# Tuning a nanobody against a YcfA-like protein

The target is a bacterial YcfA-like protein: MGRLSNISGKQTVKIFEKFGYAVDHQTGSHIILWHESKPILSVPNHKELAPGLLRSLIRQAEITVDEFLGNK

The starting nanobody, numbered sequentially rather than by an antibody scheme: DVQLVESGGGLVQAGGSLRLSCAASGFIYEDIGEYWGRQAPGKGREWVSGISSITGRTAYASSVKGRFTISRDNAKNTLYLQMNNLKPEDTALYYCVKVEIDISGSGTDGTIYEYWGQGTQVTVSS

This is the structural model for those sequences.
């Protein structure tokens, strides 16, 4: 079981909010996050996100997996 | 079809200004934002500045904040980047990108699509 398993879209949004992201809006099943100095993120509002997607979002947010997980 | 055409690049002395334009036509899915990226010779692509298609919120990479201003003319479907106080390290091929999301509810629901322009060269001499 990987370190990034069992993490929901809503949990992911809450974690990213601690790193300066804000919900811009929701379109379809995706929550769109905005940051004043980083690219937009699109987070699926799913019960569990694929670890690969989560790793990609973390990379785009310019944080580490440890920083992400430390803010659950 | 989505098409993006950049213009406004050129050669400018350090400290100078340029205004880039990106004219967009068409859309396929739901438009969520546009951004400018750049690629300097021998380097990877760098995100520069973005704007939300929904809220109009803007964002800037820290390397350009305070010097560059992104804006959008919705009537002309055109994205702009005003670049002031240019530095030699700003030399790059500048691309505009349009971001759309599929919200159809089908098997491709949630897919993000990025549409790229050809780019316009900005060269800043010292």
């Amino acid at each position: 079981m990987g370190r990034l398993s069992n993490i929901s879209g809503k949990q992911t949004v809450k974690i990213f909010e601690k790193f300066g992201y804000a919900v811009d809006h929701q379109t379809g099943s995706h929550i769109i996050l905005w940051h004043e100095s980083k690219p937009i993120l699109s987070v699926p509002n799913h019960k569990e996100l694929a670890p690969g997607l989560l790793r990609s979002l973390i990379r785009q947010a310019e944080i580490t997996v440890d920083e992400f997980l430390g803010n659950k | 079809d989505v098409q993006l055409v950049e213009s406004g690049g050129g050669l400018v002395q350090a400290g100078g200004s340029l205004r880039l334009s990106c004219a967009a036509s068409g859309f396929i899915y739901e438009d969520i934002g546009e951004y400018w990226g750049r690629q300097a010779p021998g380097k990877g692509r760098e995100w520069v500045s973005g704007i939300s298609s929904i809220t109009g919120r803007t964002a800037y990479a820290s390397s350009v904040k305070g010097r560059f201003t992104i804006s959008r003319d919705n009537a002309k479907n055109t994205l702009y980047l005003q670049m002031n106080n240019l530095k030699p390290e700003d030399t790059a091929l500048y691309y505009c990108v349009k971001v759309e999301i599929d919200i159809s509810g089908s098997g491709t629901d949630g897919t993000i699509y990025e549409y790229w322009g050809q780019g316009t060269q900005v060269t800043v001499s010292s």

Every structure and binding outcome here is predicted, and none has been measured.

## Step 1: Position 50

With asparagine in place of the binder's Gly50, predicted binding remains comparable. This CDR2 glycine has no lasting contact, whereas asparagine rests against the target's Ile40 and hydrogen-bonds to its backbone. Binder Glu30 also gains a hydrogen bond to target Thr27, but binder Gly110 loses one to His30, perhaps cancelling the benefit. The starting design stays the parent sequence.

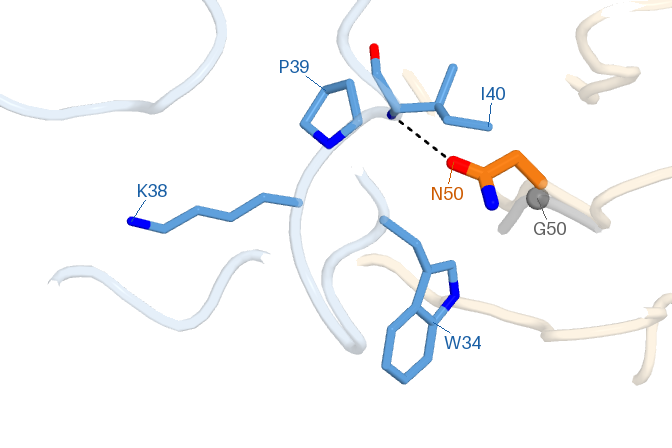
Asparagine (orange) in place of Gly50 (gray), with target Trp34, Lys38, Pro39 and Ile40 (blue). In every panel, a dashed line is a polar contact in that particular model; the text counts only contacts that most of the models share.

## Step 2: Positions 50 and 59

Phenylalanine in place of Gly50 and proline in place of Ala59 are predicted to make a poorer binder than the parent sequence, so both are dropped. No reliable complex emerges. The ring may crowd the interface, or proline may distort the CDR2 backbone where alanine lies against the target's Glu36.

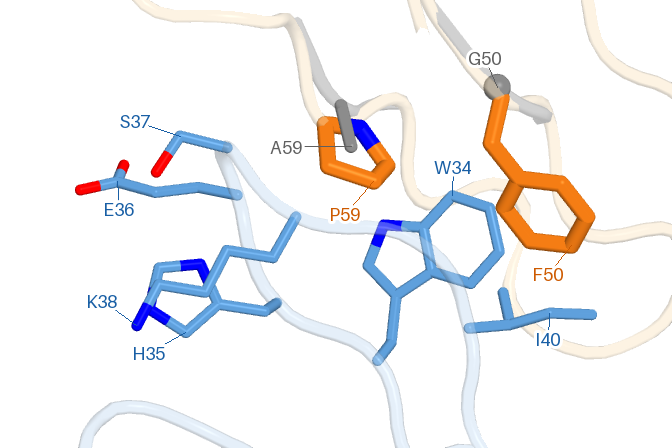
Phe50 and Pro59 overlaid on the parent's pose, with target Trp34, Glu36 and Ile40.

## Step 3: Positions 109 and 110

With glutamine in place of Asp109 and leucine in place of Gly110, modelled binding trails that of the parent sequence. The original CDR3 pair hydrogen-bonds to the target's Ser29 and His30, respectively, the glycine through its backbone. The variant has no dependable placement, and neither swap can be singled out. Neither is kept.

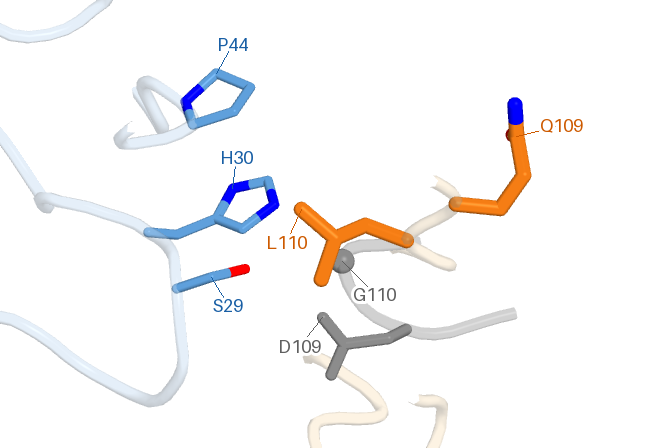
Gln109 and Leu110 overlaid on the parent's pose, with target Ser29 and His30.

## Step 4: Positions 54 and 105

Swapping in valine for Ile54 and proline for Gly105 is expected to leave an equally good binder. The shorter valine still leans on the target's His25 from CDR2, and position 105 in CDR3 has no stable contact either way. The parent sequence stands.

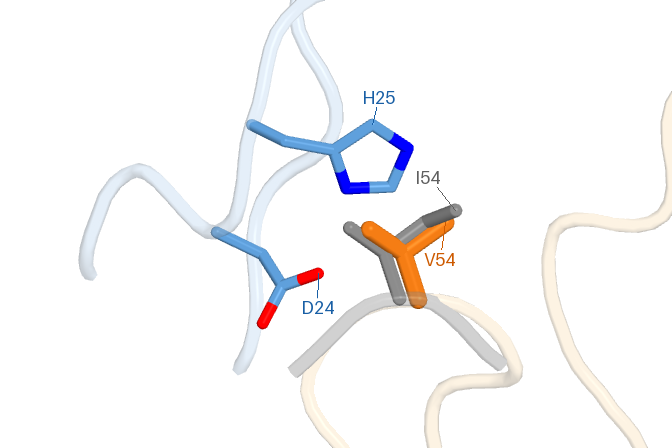
Valine in place of Ile54, with target Asp24 and His25.

## Step 5: Position 52

Given arginine in place of Ser52, the binder is predicted to bind worse, and the swap is discarded. This CDR2 serine hydrogen-bonds to the target's Asp24. Arginine could in principle pair with that acid, but the complex becomes uncertain, suggesting that the long side chain does not fit.

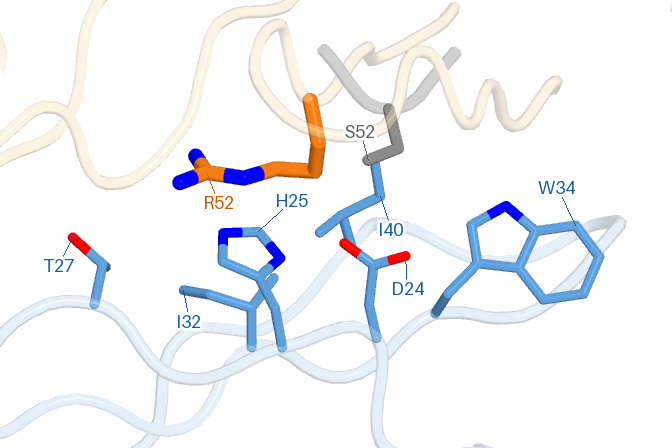
Arginine in place of Ser52, with target Asp24, Trp34 and Ile40.

## Step 6: Positions 50 and 54

After alanine goes in place of Gly50 and tyrosine in place of Ile54, computed binding stays about level. Alanine adds contact with the target's Trp34, and tyrosine takes over the packing against His25, while binder Gly110 loses its backbone hydrogen bond to His30. Both side chains appear to fit, but the parent sequence is retained.

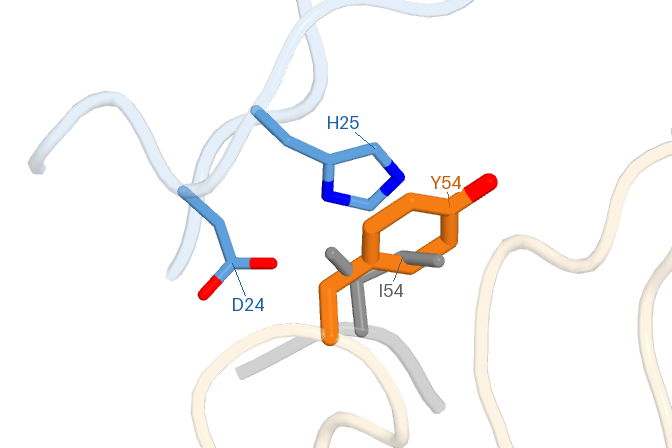
Tyrosine in place of Ile54, with target Asp24 and His25.

## Step 7: Position 52

Threonine in place of Ser52 is predicted to make a far better binder. It keeps serine's hydrogen bond to the target's Asp24 and adds packing against Asp24 and Trp34, although binder Ile101 loses touch with Thr27. The extra methyl group plausibly fills a small gap while preserving the hydroxyl. This variant becomes the parent sequence.

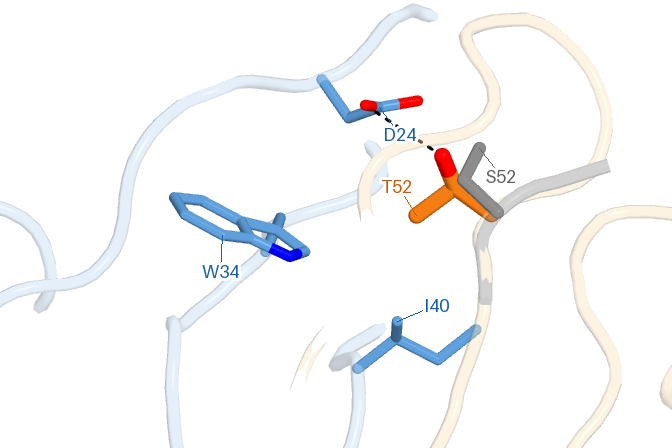
Threonine in place of Ser52, with target Asp24, Trp34 and Ile40.

## Step 8: Positions 59 and 110

With histidine in place of Ala59 and leucine in place of Gly110, predicted binding falls far behind that of the parent sequence. Alanine sits against the target's Glu36, while glycine now only grazes His30. The discarded variant cannot be placed reliably. Crowding at position 59 is plausible, but the two swaps cannot be separated here.

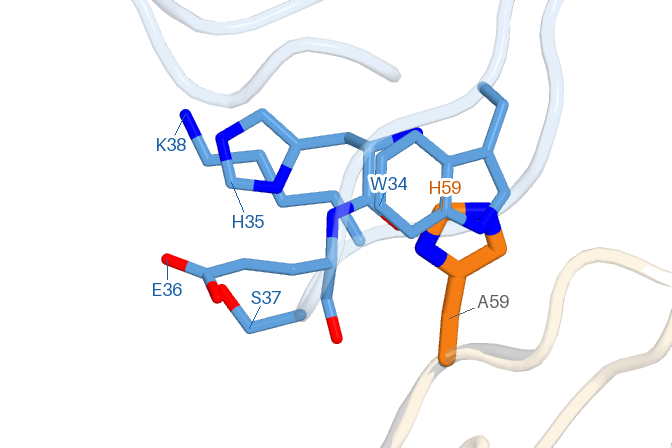
His59 overlaid on the parent's pose, with target Trp34, Glu36 and Ser37.

## Step 9: Position 32

Swapping in glutamate for the binder's Ile32 gives a weaker predicted binder. This CDR1 isoleucine touches the target's own Ile32 and Ile40. Glutamate keeps the first contact and trades the second for a hydrogen bond to Ser42. Binder Thr52 picks up Ile40, but CDR3 loses Ile103's contact with Gly28 and Asp109's bond to Ser29. A charge probably suits this greasy patch poorly, and isoleucine stays.

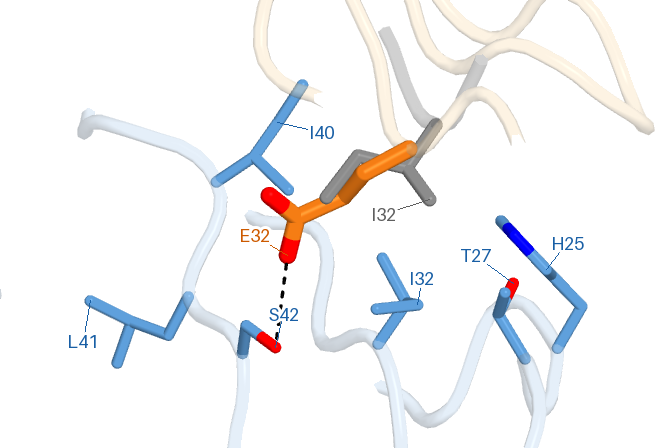
Glutamate in place of binder Ile32, with target Ile32, Ile40 and Ser42.

## Step 10: Position 108

Given serine in place of Thr108, the binder is expected to bind no differently. Neither residue makes a persistent contact from this CDR3 position. Binder Ile32 slips off the target's Ile40 without apparent cost, and the parent sequence is unchanged.

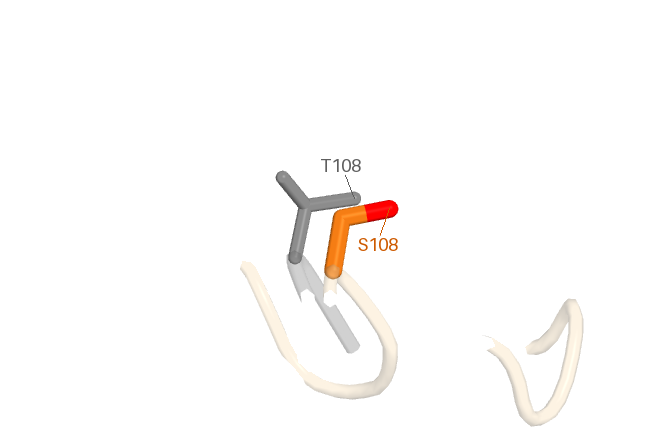
Serine in place of Thr108, with no target residue near enough to draw.

## Step 11: Positions 33 and 111

With phenylalanine in place of Gly33 and aspartate in place of Thr111, predicted binding improves greatly. In CDR1, glycine only brushes the target's Ile40, whereas phenylalanine settles against it. Position 111 in CDR3 has no regular contact before or after.

Elsewhere, binder Ile32 leaves Ile40, and Thr52 gains it while losing its Trp34 contact and Asp24 hydrogen bond. Binder Ile101 regains Thr27, and Ile112 meets His30. Covering the hydrophobic Ile40 with a ring is an attractive explanation, but neither swap is tested alone. Both enter the parent sequence.

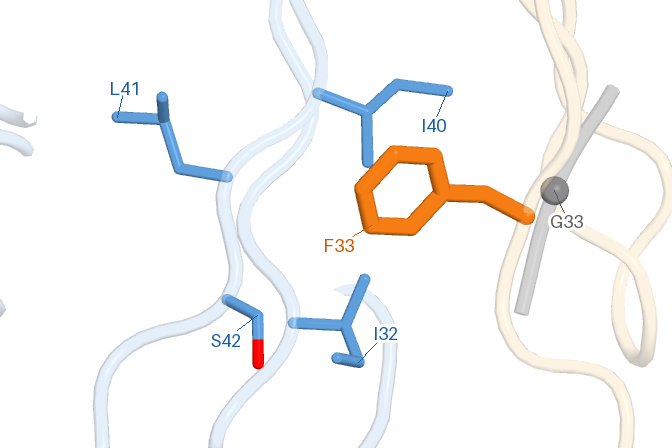
Phenylalanine in place of Gly33, with target Ile32, Ile40, Leu41 and Ser42.

## Step 12: Position 58

Valine in place of Thr58 is predicted to leave binding essentially unchanged. This CDR2 residue hydrogen-bonds to the target's Trp34 through its backbone, and valine does the same, so the hydroxyl seems dispensable. The parent sequence keeps threonine.

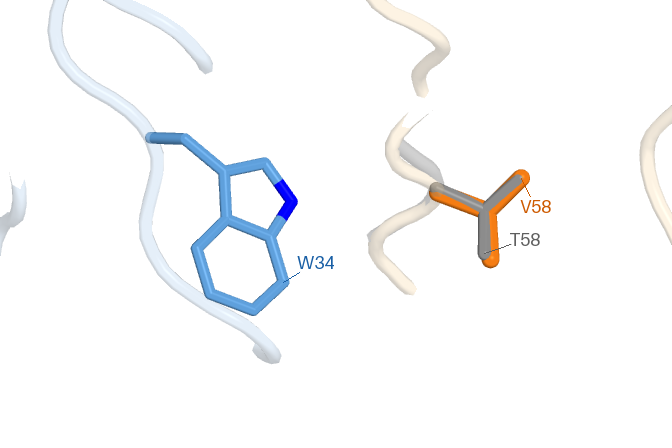
Valine in place of Thr58, with target Trp34.

## Step 13: Positions 101 and 110

With leucine in place of both Ile101 and Gly110, modelled binding resembles that of the parent sequence, which is retained. In CDR3, Leu101 lies against the target's Thr27 and His30 just as isoleucine does. Leu110 gives up only glycine's faint contacts with Ser29 and His30. Its tolerance here casts suspicion on its partners in steps 3 and 8, though the parent sequence differs.

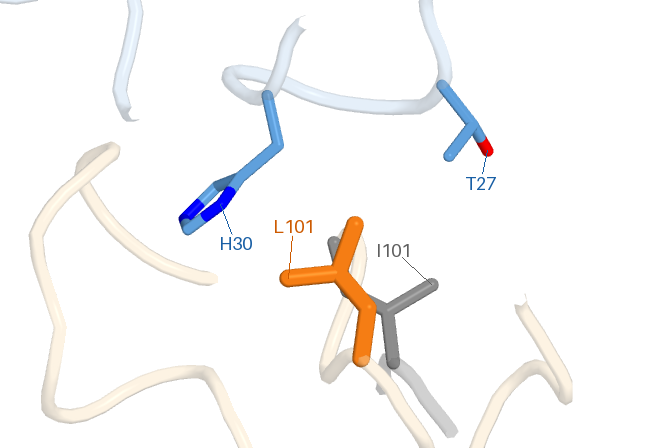
Leucine in place of Ile101, with target Thr27 and His30.

## Step 14: Positions 57 and 103

Swapping in isoleucine for Arg57 and tryptophan for Ile103 leaves a much weaker predicted binder, with no trustworthy complex. The CDR2 arginine forms a salt bridge with the target's Asp24 and lies against Trp34, while Ile103 in CDR3 just skims Thr27 and Gly28. Losing the charge pair may be costly, or tryptophan may be too bulky. Both swaps are dropped.

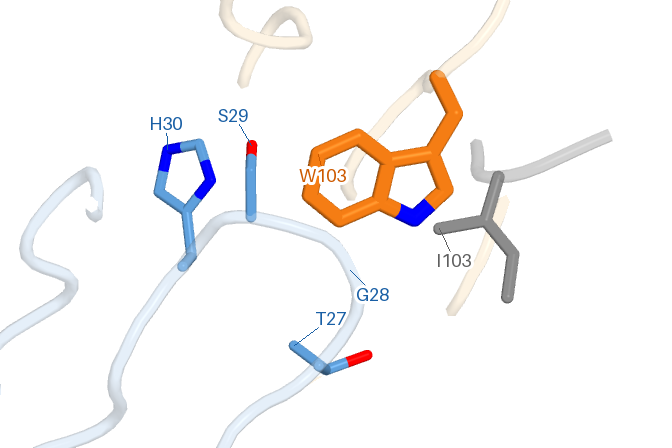
Tryptophan in place of Ile103, with target Thr27, Gly28, Ser29 and His30.

## Step 15: Position 54

Given leucine in place of Ile54, the binder is expected to bind about as well. Leucine meets the target's His25 as isoleucine, valine and tyrosine do, suggesting that this contact is undemanding about shape. Isoleucine stays.

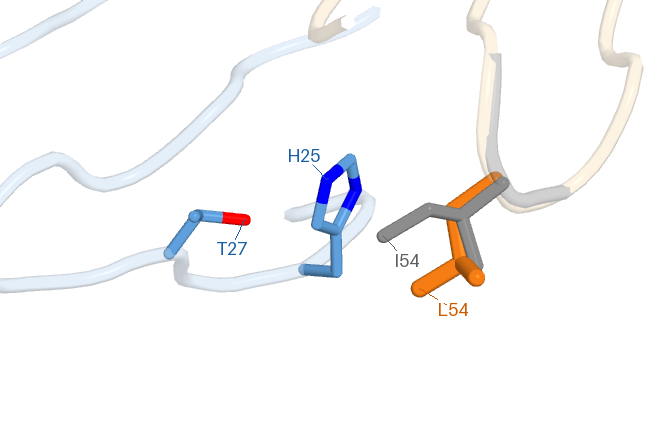
Leucine in place of Ile54, with target His25 and Thr27.

## Step 16: Positions 52 and 109

With lysine in place of Thr52 and asparagine in place of Asp109, predicted binding deteriorates sharply, and neither is kept. Threonine nestles against the target's Asp24 and Ile40, while aspartate touches Ser29 and hydrogen-bonds to both it and His46. The variant's placement is uncertain. Lysine may be too long, as arginine seems to be, but losing aspartate's charge could also matter.

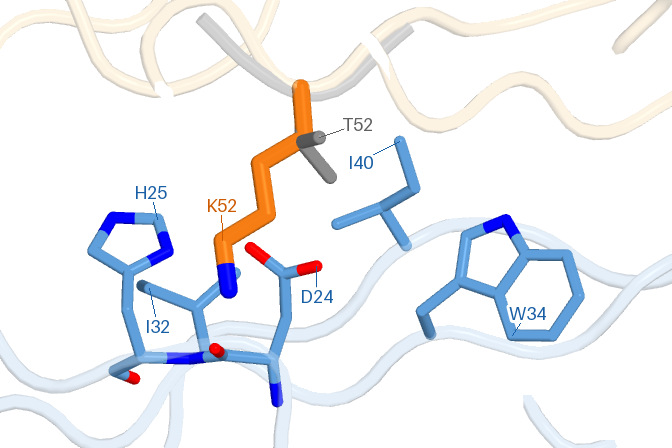
Lys52 overlaid on the parent's pose, with target Asp24, Trp34 and Ile40.

## Step 17: Position 112

Phenylalanine in place of Ile112 is predicted to make an equivalent binder. The ring keeps this CDR3 position's contact with the target's His30 and also reaches Ser42, while binder Glu30 and Ile32 both gain contact with Thr27. Why these additions bring no benefit is unclear. The parent sequence stands.

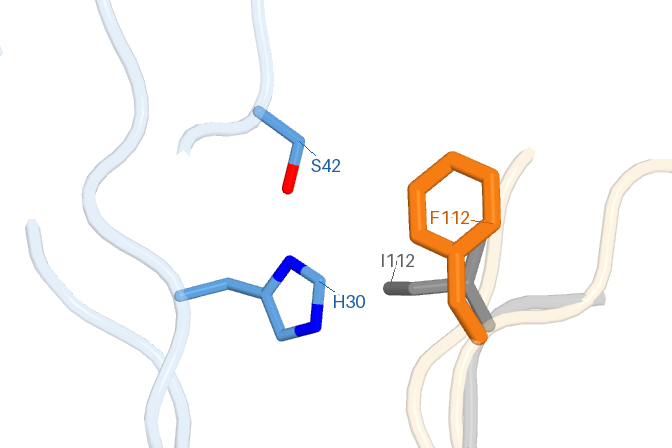
Phenylalanine in place of Ile112, with target His30 and Ser42.

## Step 18: Position 58

With isoleucine in place of Thr58, computed binding matches that of the parent sequence, so threonine stays. The backbone hydrogen bond to the target's Trp34 survives, as with valine, which probably explains the tolerance.

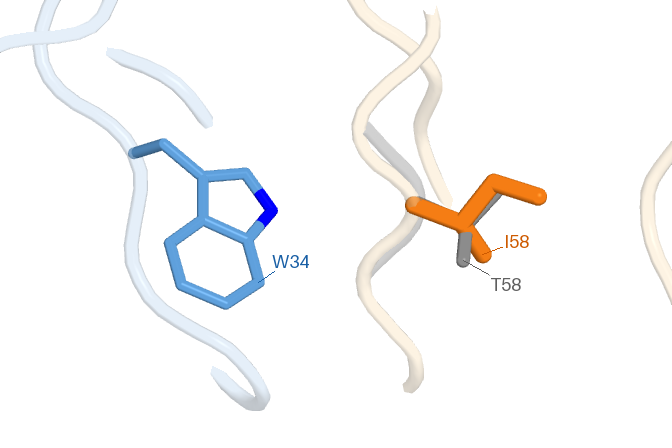
Isoleucine in place of Thr58, with target Trp34.

## What this target wants

The best design comes from step 11 and carries Phe33, Thr52 and Asp111. It is predicted to bind far better than the start, with a confidently modelled interface.

Its sequence is: DVQLVESGGGLVQAGGSLRLSCAASGFIYEDIFEYWGRQAPGKGREWVSGITSITGRTAYASSVKGRFTISRDNAKNTLYLQMNNLKPEDTALYYCVKVEIDISGSGTDGDIYEYWGQGTQVTVSS

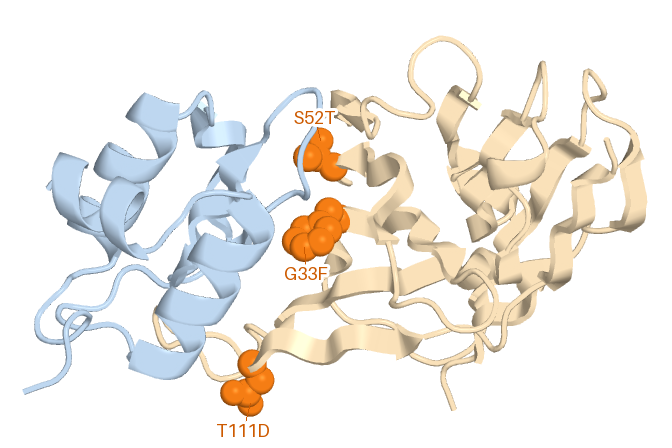
The final complex, with the target pale blue, the binder pale orange and the changed side chains as orange spheres.

The predictions favor hydrophobic cover for the target's Ile32 and Ile40, supplied by binder Ile32 and Phe33, the latter tested only together with Asp111. Beside the target's Asp24, they favor a compact threonine at binder position 52, with Thr55 providing a hydrogen bond and Arg57 a salt bridge. Binder position 54 accepts varied hydrophobic or aromatic side chains against His25, and position 58, which bonds to Trp34 through its backbone, accepts threonine, valine or isoleucine.

In CDR3, the modelled interface uses hydrophobic residues at 101 and 112 against the target's His30, Asp109 bonded to Ser29 and His46, and Thr108's backbone bonded to Ser29. The framework contributes too, though it is never varied: Trp47 covers target Ser37 through Pro39, while Tyr60's backbone and Lys65's charge hold Glu36.

The predictions argue against glutamate at binder position 32 and long, positively charged side chains at 52. They also favor keeping Arg57, Ala59 and Asp109, although that evidence comes only from paired swaps.